The target was the FAD assembly factor SdhE, from Gammaproteobacteria.

Target sequence: MMGSAETGRLRWRCRRGMRELDVVLVRYLERDWPTAPAAERAAFGELLERQDPEVNALVFGGLDPQDEALARVLECLRRPT

Starting antibody Fv, with the heavy and light chains each numbered sequentially: VH: QVQLVQSGAEMKKPGASVKVSCKASGYSLLGQLIHWVRQAPGQGLEWMGWILPLFDITNYAQKFQDWVTMTRDTSINTAYMELRLRSDDTAVYYCAREQRNYYGDESYDWGQGTLVTVSS VL: DIQMTQSPSFLSASVGDRVTITCRASQGIGDDVAWYQQKPGKAPKLLIYADGKLERGVPSRFGGSGSGTEFTLTISSLQPEDFATYYCQQNDVFTWTFGPGTKVEIK

Here is the predicted structure of the unmutated complex.
């Protein structure tokens, strides 16, 4: 509950307009982000600042991550239920 | 033309399971979000959850958490909803695709529905 | 969980009438609201999305509006084919919730 303003802002930034992308980003924010290491939280925040075509390519394939923290974030986004 | 075609009506007894299929034509299910919704006779629409077939990611409504399983077979472009049935699970079960582009335009494609009747 | 309510539950109207259906969310949902029409034996049909945008092929007599927690569907001049049940829906990224429905009947 506390931290709702920050989480609410991040949740809003997860809404890219493409529904498939939006659900995996929101899932990470709710499931993984609360216990993620600082480097991975930073990488996720930076991911949300990129343009939608690049975010889509990183998440769904077609562009490889440039660093290990982002790579670990993407693995979590893609992890089956 | 995008189309979702569901499997035919089923008659089952309580305690049995049913597996309803939802086959897409005109596009690949892999990058699509597929919802399942049911409607008991004379009742409203009840959301059950969604699957993202590409990553095999699911999100179930709390009511259905331990009763429903959503799966897919990407080789035949088909999503599935499996439910362990109780006597009050008689309903029409729908699959629906939610699509939204970067500009916020939305569209939804609904399957024709599958009647599942549960009787002793 | 977001709850959605609708009023009225039933509506009796004549061809040519202006019809208004109201939907209320238990918390603010921005413009994450859609409206559906359903006829017996058919799947729901999307009419309005994102609060007020008409789906392709939907007649201009249908309109949506609202904000925050209160939303309306309006049919400006009811036609014979409009006798159906109407549902509102919140469609936040992660979940869907439907209102209980409003049945529109011929007077």
């Amino acid at each position: 509950m506390m931290g709702s303003a920050e989480t609410g802002r991040l949740r809003w930034r997860c809404r890219r307009g493409m529904r498939e992308l939006d659900v995996v980003l929101v899932r990470y924010l709710e499931r993984d982000w609360p216990t993620a290491p600082a480097a991975e939280r930073a990488a996720f925040g930076e991911l949300l600042e990129r343009q939608d075509p690049e975010v889509n390519a990183l998440v769904f394939g077609g562009l490889d991550p440039q660093d290990e923290a982002l790579a670990r974030v993407l693995e979590c986004l893609r992890r089956p239920t | 033309q995008v189309q979702l075609v569901q499997s035919g009506a089923e008659m089952k007894k309580p305690g049995a399971s049913v597996k309803v299929s939802c086959k897409a034509s005109g596009y690949s299910l892999l990058g699509q979000l597929i919802h399942w919704v049911r409607q008991a006779p004379g009742q409203g629409l009840e959301w059950m959850g969604w699957i993202l077939p590409l990553f095999d990611i699911t999100n179930y409504a709390q009511k259905f958490q331990d009763w429903v399983t959503m799966t897919r077979d990407t080789s035949i472009n088909t999503a599935y909803m499996e439910l362990r049935l109780r006597s009050d699970d008689t309903a029409v079960y729908y699959c629906a695709r939610e699509q939204r582009n970067y500009y916020g335009d939305e569209s939804y494609d609904w399957g024709q529905g599958t009647l599942v009747t549960v009787s002793s | 969980d977001i709850q959605m309510t609708q009023s009225p539950s039933f509506l009796s109207a004549s061809v040519g009438d202006r019809v208004t259906i109201t939907c209320r969310a238990s918390q603010g949902i921005g413009d994450d609201v859609a409206w559906y029409q359903q006829k017996p034996g058919k799947a729901p049909k999307l009419l309005i999305y994102a609060d007020g945008k008409l789906e392709r092929g939907v007649p201009s007599r249908f309109g949506g509006s609202g904000s925050g927690t209160e939303f309306t569907l309006t049919i400006s001049s009811l036609q014979p084919e409009d006798f159906a049940t109407y549902y509102c829906q919140q469609n936040d990224v992660f979940t869907w919730t439907f209102g209980p429905g409003t049945k529109v009947e011929i007077k």

All structures and changes in binding described here came from computation, and none was measured.

The first variant, heavy L33→A / light N91→F, was a far poorer predicted binder than the starting design, which remained the parent. Heavy L33 in CDR-H1 had rested against target R19 and V23, and light N91 in CDR-L3 had made a backbone hydrogen bond to the same arginine. The variant could not be placed on the target with confidence. Both mutations altered the surroundings of target R19, but their effects could not be separated.

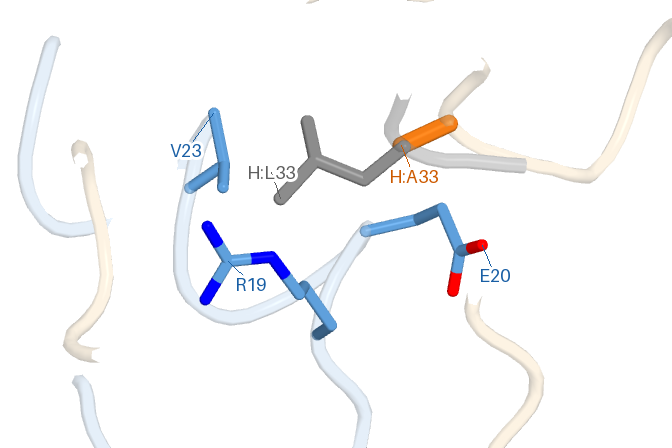
Heavy L33→A is shown with target R19, E20 and V23, with the old side chain gray, the new one orange and the target residues blue. In every panel, a dashed line is a polar contact in that particular model; a bond that most other predictions lack is treated as absent in the text.

With heavy F55→Y / light D92→S, predicted binding was weaker. Heavy F55 in CDR-H2 had lain against target F60 and R78. The tyrosine kept those contacts and added hydrogen bonds to target R78 and the backbone of target V59. In CDR-L3, light D92 had only grazed target R19, whereas the serine made a backbone hydrogen bond to it. These gains did not explain the result, though partly burying a hydroxyl or removing a negative charge near the target's arginines may have carried a cost.

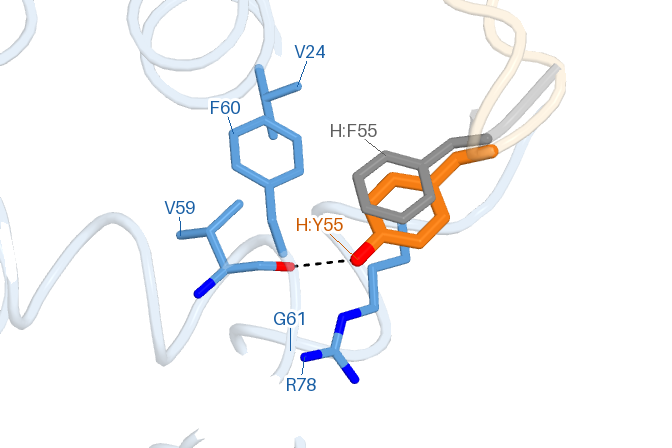
Heavy F55→Y is shown among target V24, V59, F60, G61 and R78.

Light D32→E left the modelled interaction about the same and was not kept. This CDR-L1 aspartate had formed a salt bridge with target R15. The longer glutamate reached both R15 and R19 of the target, while heavy L33 lost its contact with R19. The added charge pair may have been offset by the lost packing.

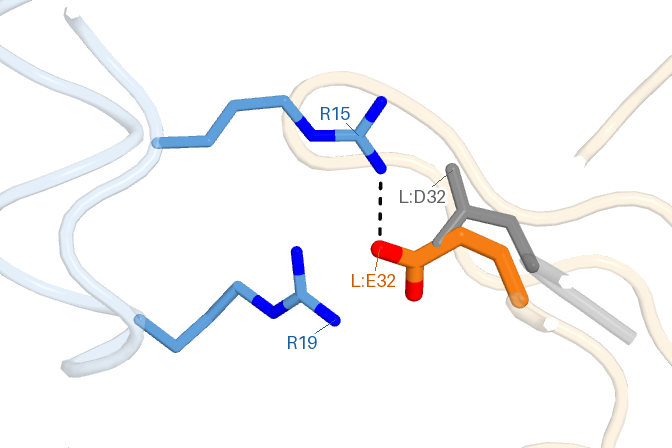
Light D32→E is shown beside target R15 and R19.

Heavy F55→W / heavy I57→Y was far inferior by the score. In the parent's CDR-H2, F55 had met target F60 and R78, and I57 had leaned on target R27. No reliable pose emerged for the variant, so there were no new contacts to inspect. Enlarging two nearby side chains at once may have crowded the loop against the target.

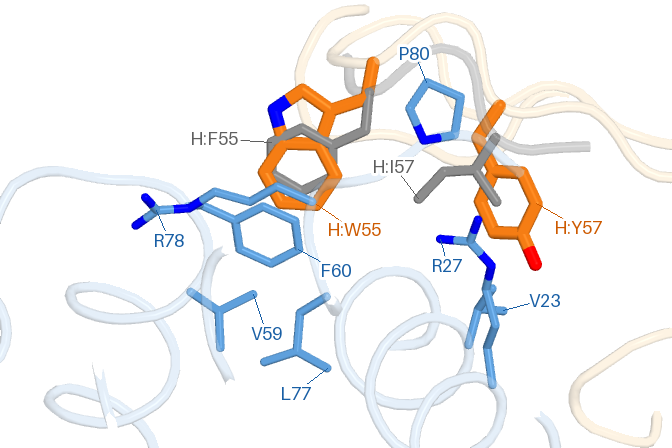
Heavy F55→W / heavy I57→Y is shown with target residues including R27, F60 and R78.

The pair heavy L52→A / heavy E106→S was expected to hurt binding greatly. Heavy L52 in CDR-H2 had sat against target E20, while heavy E106 in CDR-H3 had no consistent contact with the target. The variant's position on SdhE was uncertain. Alanine removed most of a contacting side chain and serine removed a negative charge, and either could have mattered.

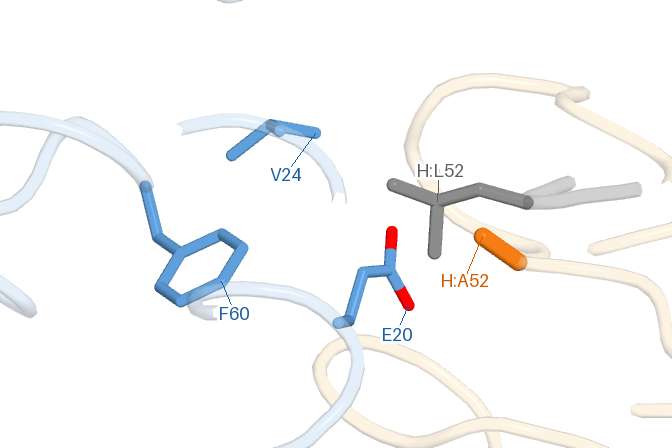
Heavy L52→A is shown near target E20, V24 and F60.

Predicted binding was much weaker for heavy L33→K / heavy R100→K. Heavy L33 had touched target R19 and V23, and heavy R100 in CDR-H3 had lain against R19 despite their like charges. No dependable complex was obtained. Lysine at heavy 100 kept the positive charge and lysine at heavy 33 added another, which plausibly made the site less hospitable to the target's arginine.

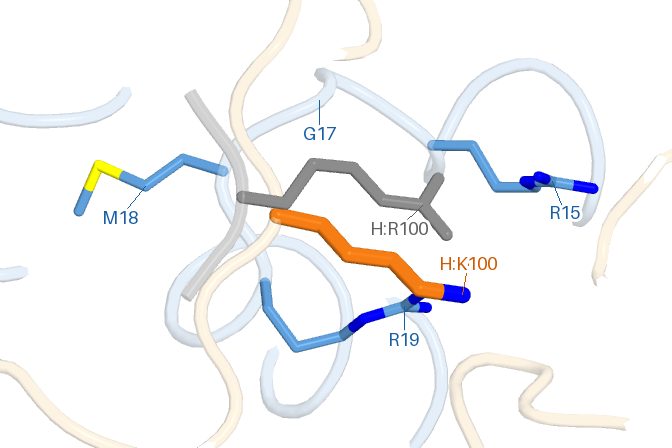
Heavy R100→K is shown with target R15, G17, M18 and R19, with the variant laid onto the parent's pose.

Heavy G31→S / heavy Q32→N gave a better predicted binder and became the new parent. Both CDR-H1 positions had made only glancing contact with target E20. The serine stayed just as peripheral, but the asparagine formed a hydrogen bond to that glutamate. Its shorter side chain may have placed the amide at a better distance from the carboxylate. Replacing glycine could also have steadied the loop, so neither mutation could take sole credit.

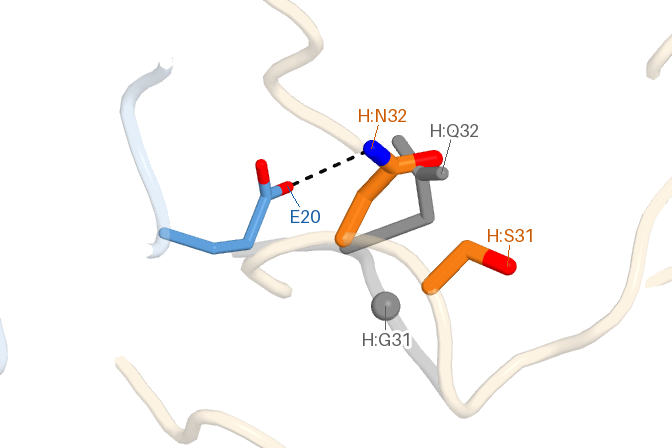
Heavy G31→S / heavy Q32→N is shown beside target E20.

The modelled interaction became much weaker with heavy L52→V / heavy I57→E. The leucine had contacted target E20 and the isoleucine target R27. A glutamate might in principle have paired with that arginine, but the variant gave no trustworthy pose in which to see such a bridge. Shortening one hydrophobic side chain and charging the other may have undermined the fit of CDR-H2.

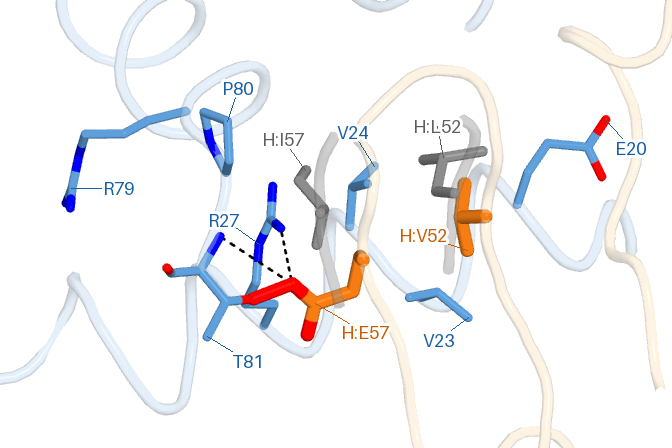
Heavy L52→V / heavy I57→E is shown with target residues including E20, V23, V24 and R27.

Light V93→L was superior by the score and was carried forward. In CDR-L3, the valine had nestled among target R15, D22, V23 and V26, and the leucine touched the same residues. As the only mutation, it accounted for the gain. With no new partner involved, the likely reason was that the larger hydrophobic side chain filled the space against the target helix more completely.

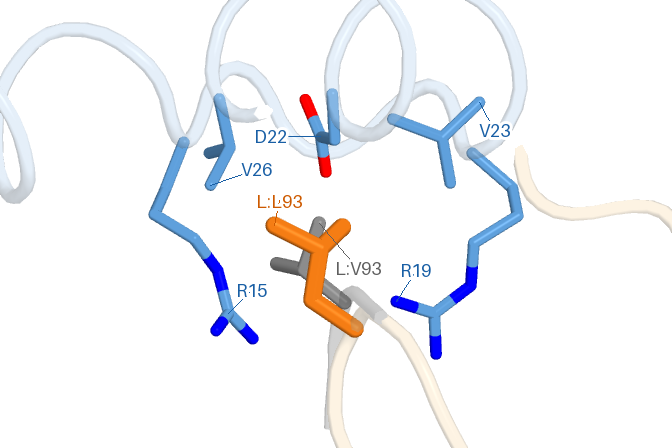
Light V93→L is shown among target R15, R19, D22, V23 and V26.

Against this new parent, heavy F55→Y / heavy I57→Y was a much poorer predicted binder. Heavy Y55 retained the phenylalanine's contacts with target V24, F60 and R78 and hydrogen-bonded to the backbone of target V59. Heavy Y57 kept the contact with target R27 and also reached V23. The contacts alone did not account for the loss. Tyrosine at heavy 55 had again added hydrogen bonding in an inferior variant, though again alongside another mutation.

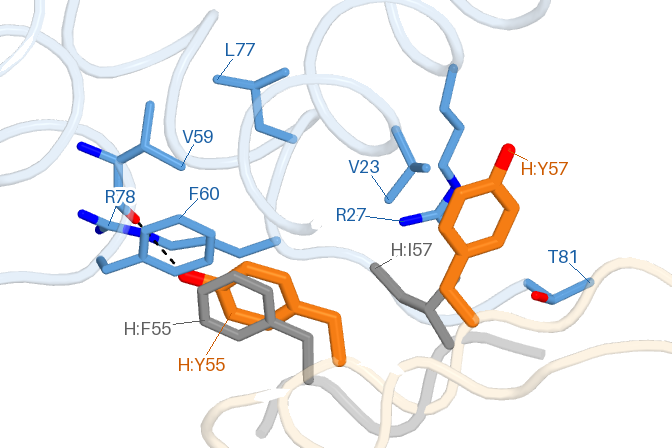
Heavy F55→Y / heavy I57→Y is shown with target residues including V23, R27, V59, F60 and R78.

On its own, heavy L33→S made predicted binding far weaker. The leucine's packing against target R19 and V23 gave way to a backbone hydrogen bond to target E20. Elsewhere, heavy N32 lost its hydrogen bond to target E20, and heavy D56 and T58 lost theirs to target T81. Heavy W50, L52 and Y102 gained contacts with target R19, V23 and N56, respectively, without making up the difference. The spread of these changes suggested that the leucine's hydrophobic bulk helped seat the heavy-chain loops.

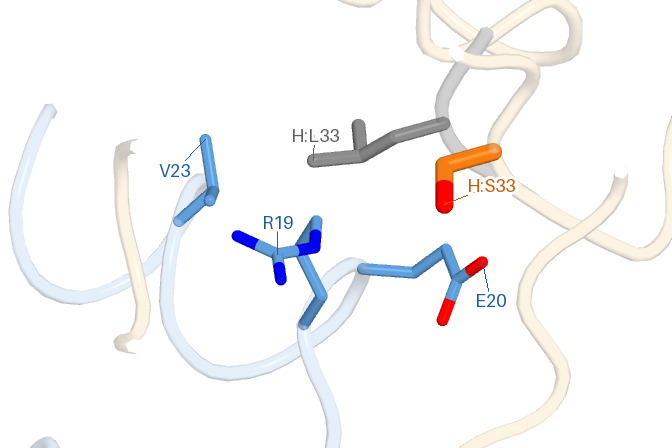
Heavy L33→S is shown near target R19, E20 and V23.

Heavy W50→F / heavy Y102→P was inferior by the score. At heavy 50 in CDR-H2, the smaller ring still met target V23. In CDR-H3, heavy Y102 had spanned target M18 and D52, whereas proline touched G17 and M18 and no longer reached D52. Reduced aromatic surface at either position, or proline's constraint on the backbone, could have been responsible.

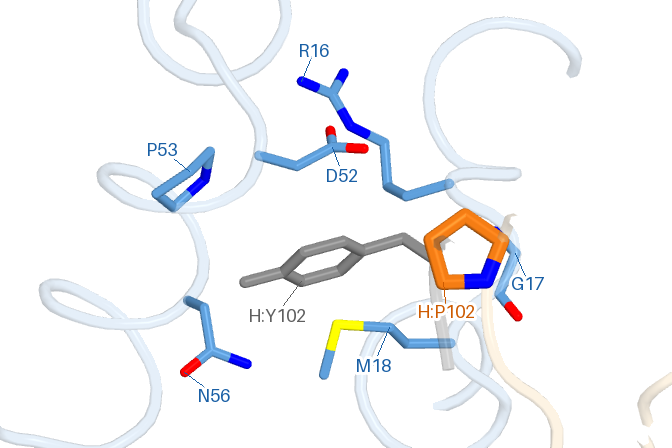
Heavy Y102→P is shown with target residues including G17, M18 and D52.

Combining heavy Y102→A / light F94→Y weakened the modelled interaction sharply. Alanine gave up the tyrosine's packing with target M18 and D52 and merely brushed target R16, G17 and M18. In CDR-L3, the ring at light 94 shifted from target V23 and V26 to R27. Light L93 gained a backbone hydrogen bond to target R19, but heavy D56 and T58 lost their bonds to target T81. Both chains thus gave up hydrophobic contact, a plausible source of the decline.

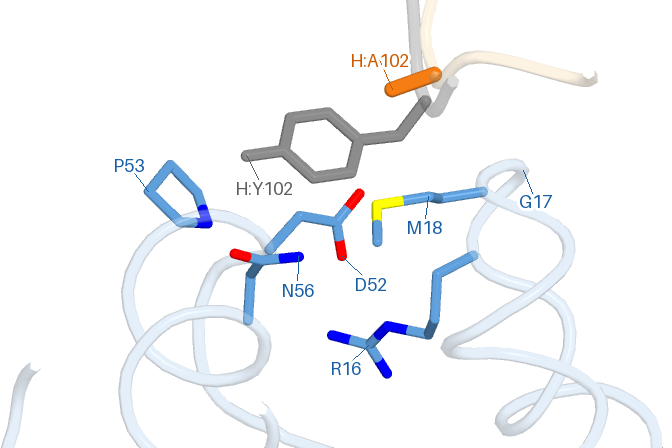
Heavy Y102→A is shown with target residues including R16, G17, M18 and D52.

Heavy I57→V / heavy Y102→W was expected to hurt binding substantially. Valine still touched target R27, as isoleucine had, and tryptophan kept the contacts with target M18 and D52 while adding P53. Nothing in these contacts explained so large a drop. The valine may have packed less closely, or the bulky indole may have fitted awkwardly.

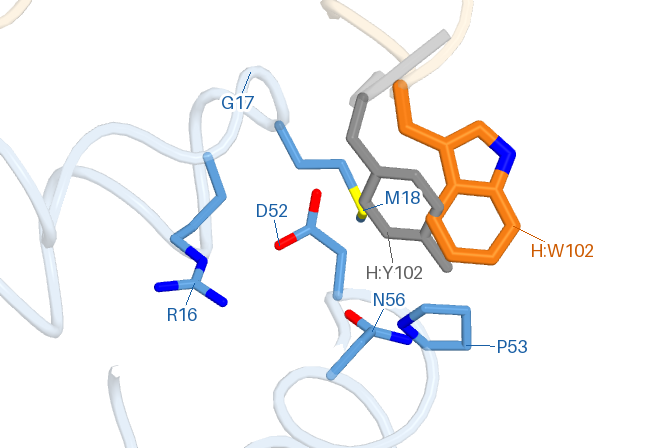
Heavy Y102→W is shown with target residues including M18, D52 and P53.

The variant heavy L52→P / heavy I57→L proved far inferior by the score. Proline scarcely reached target E20, which heavy L52 had rested on, and the side chain at heavy 57 moved from target R27 to P80. Heavy P53 picked up contact with target E20, heavy R100 met target M18, and light N91 hydrogen-bonded to target R19. However, heavy N32 and D56 lost their hydrogen bonds to target E20 and T81, and heavy L33 left target V23. A reshaped CDR-H2 may have shifted the wider interface.

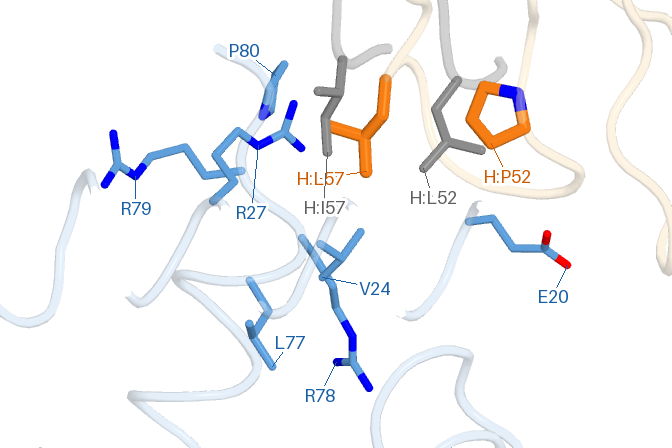
Heavy L52→P / heavy I57→L is shown with target residues including E20, R27 and P80.

Light F94→Y alone yielded a poorer predicted binder. The tyrosine kept the contacts with target V23 and V26, reached target E30 and hydrogen-bonded to the backbone of target R27. Its neighbor, light L93, gained a backbone hydrogen bond to target R19 but lost contact with target R15. Accommodating the hydroxyl seemed to cost more than it returned. The loss was smaller than when heavy Y102→A had accompanied this mutation on the same parent, suggesting that the alanine had done harm of its own.

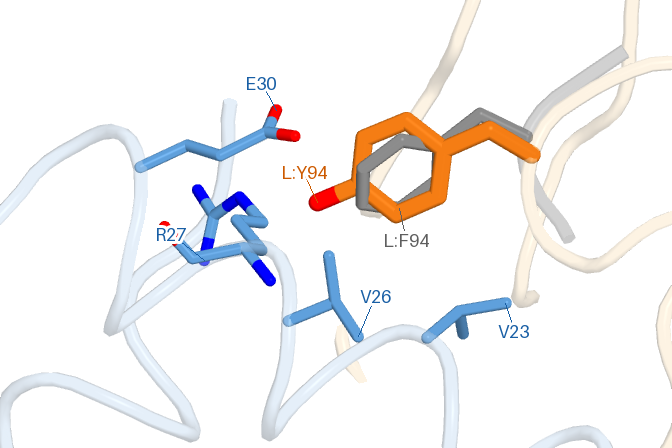
Light F94→Y is shown beside target V23, V26, R27 and E30.

Predicted binding was stronger with heavy L54→I / heavy Y102→F, and both mutations entered the parent. In CDR-H2, isoleucine preserved the leucine's contact with target F60. Heavy F102 kept target M18 and D52 and also reached R16, L21 and N56, although heavy L33 lost touch with target V23. Without its hydroxyl, the ring may have settled more closely against the nonpolar target M18 and L21. A contribution from the isoleucine could not be excluded.

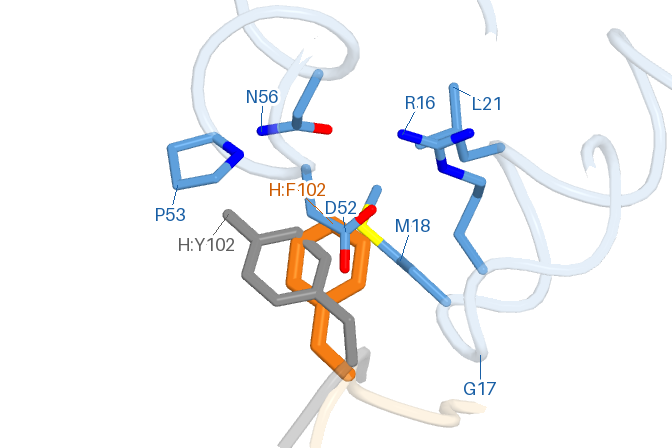
Heavy Y102→F is shown with target residues including R16, M18, L21, D52 and N56.

Heavy E98→D / light W96→F strengthened the modelled interaction and was kept. In CDR-H3, the shorter aspartate retained the glutamate's packing and salt bridge with target R19. In CDR-L3, light W96 had made no lasting target contact, whereas phenylalanine lay against that arginine. Heavy R100 gained a salt bridge with target D22 and a hydrogen bond to the backbone of target G17, and heavy L33 gained a backbone hydrogen bond to target E20. Backbone hydrogen bonds from heavy D56 and T58 to target T81, and from light N91 to target R19, were lost. Together, the smaller side chains may have let the arginine sit more snugly between the chains.

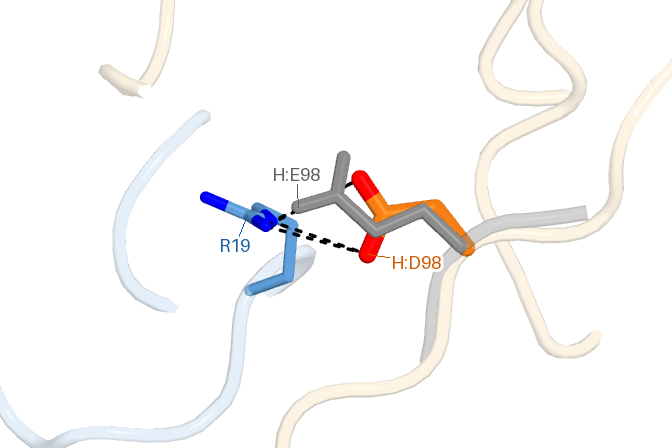
Heavy E98→D is shown beside target R19.

That variant was the best overall, a far better predicted binder than the starting design, with a confidently modelled interface. It carried heavy G31→S / Q32→N / L54→I / E98→D / Y102→F and light V93→L / W96→F.

Final sequence: VH: QVQLVQSGAEMKKPGASVKVSCKASGYSLLSNLIHWVRQAPGQGLEWMGWILPIFDITNYAQKFQDWVTMTRDTSINTAYMELRLRSDDTAVYYCARDQRNFYGDESYDWGQGTLVTVSS VL: DIQMTQSPSFLSASVGDRVTITCRASQGIGDDVAWYQQKPGKAPKLLIYADGKLERGVPSRFGGSGSGTEFTLTISSLQPEDFATYYCQQNDLFTFTFGPGTKVEIK

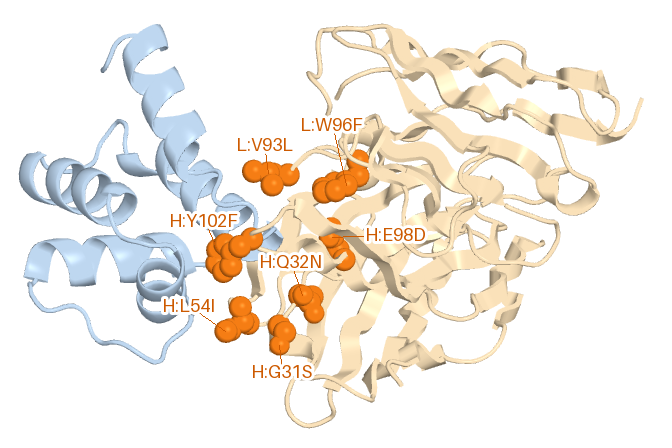
The whole final complex is shown with the target pale blue, the binder pale orange and the side chains that differ from the start as orange spheres.

Taken together, the predictions favored a binder that enclosed target R19 with both negative charge and close packing. In the final model, heavy D98 and E106 supplied salt bridges to it, heavy Y108 and light N91 supplied hydrogen bonds, and heavy L33 and light F96 provided nonpolar surface. Nearby, the short amide of heavy N32 met target E20, the basic heavy R100 paired with target D22, and the acidic light D92 paired with target R15.

Around this center, the predictions favored hydrophobic side chains of closely matched size. Single mutations supported leucine over serine at heavy 33, leucine over valine at light 93 and phenylalanine over tyrosine at light 94, the latter two positions covering target V23 and V26. Paired mutations pointed less directly to phenylalanine at heavy 102 beside target M18 and L21, to heavy I54 and F55 against target F60, and to retaining heavy W50, L52 and I57.

The predictions argued against shrinking or charging heavy L33, trimming heavy L52, replacing heavy I57, and putting tyrosine or tryptophan where phenylalanine fitted, though much of that evidence also came from pairs. An added hydrogen bond or salt bridge was not enough on its own to improve predicted binding, and the variants that advanced were built from modest changes in side-chain length and shape.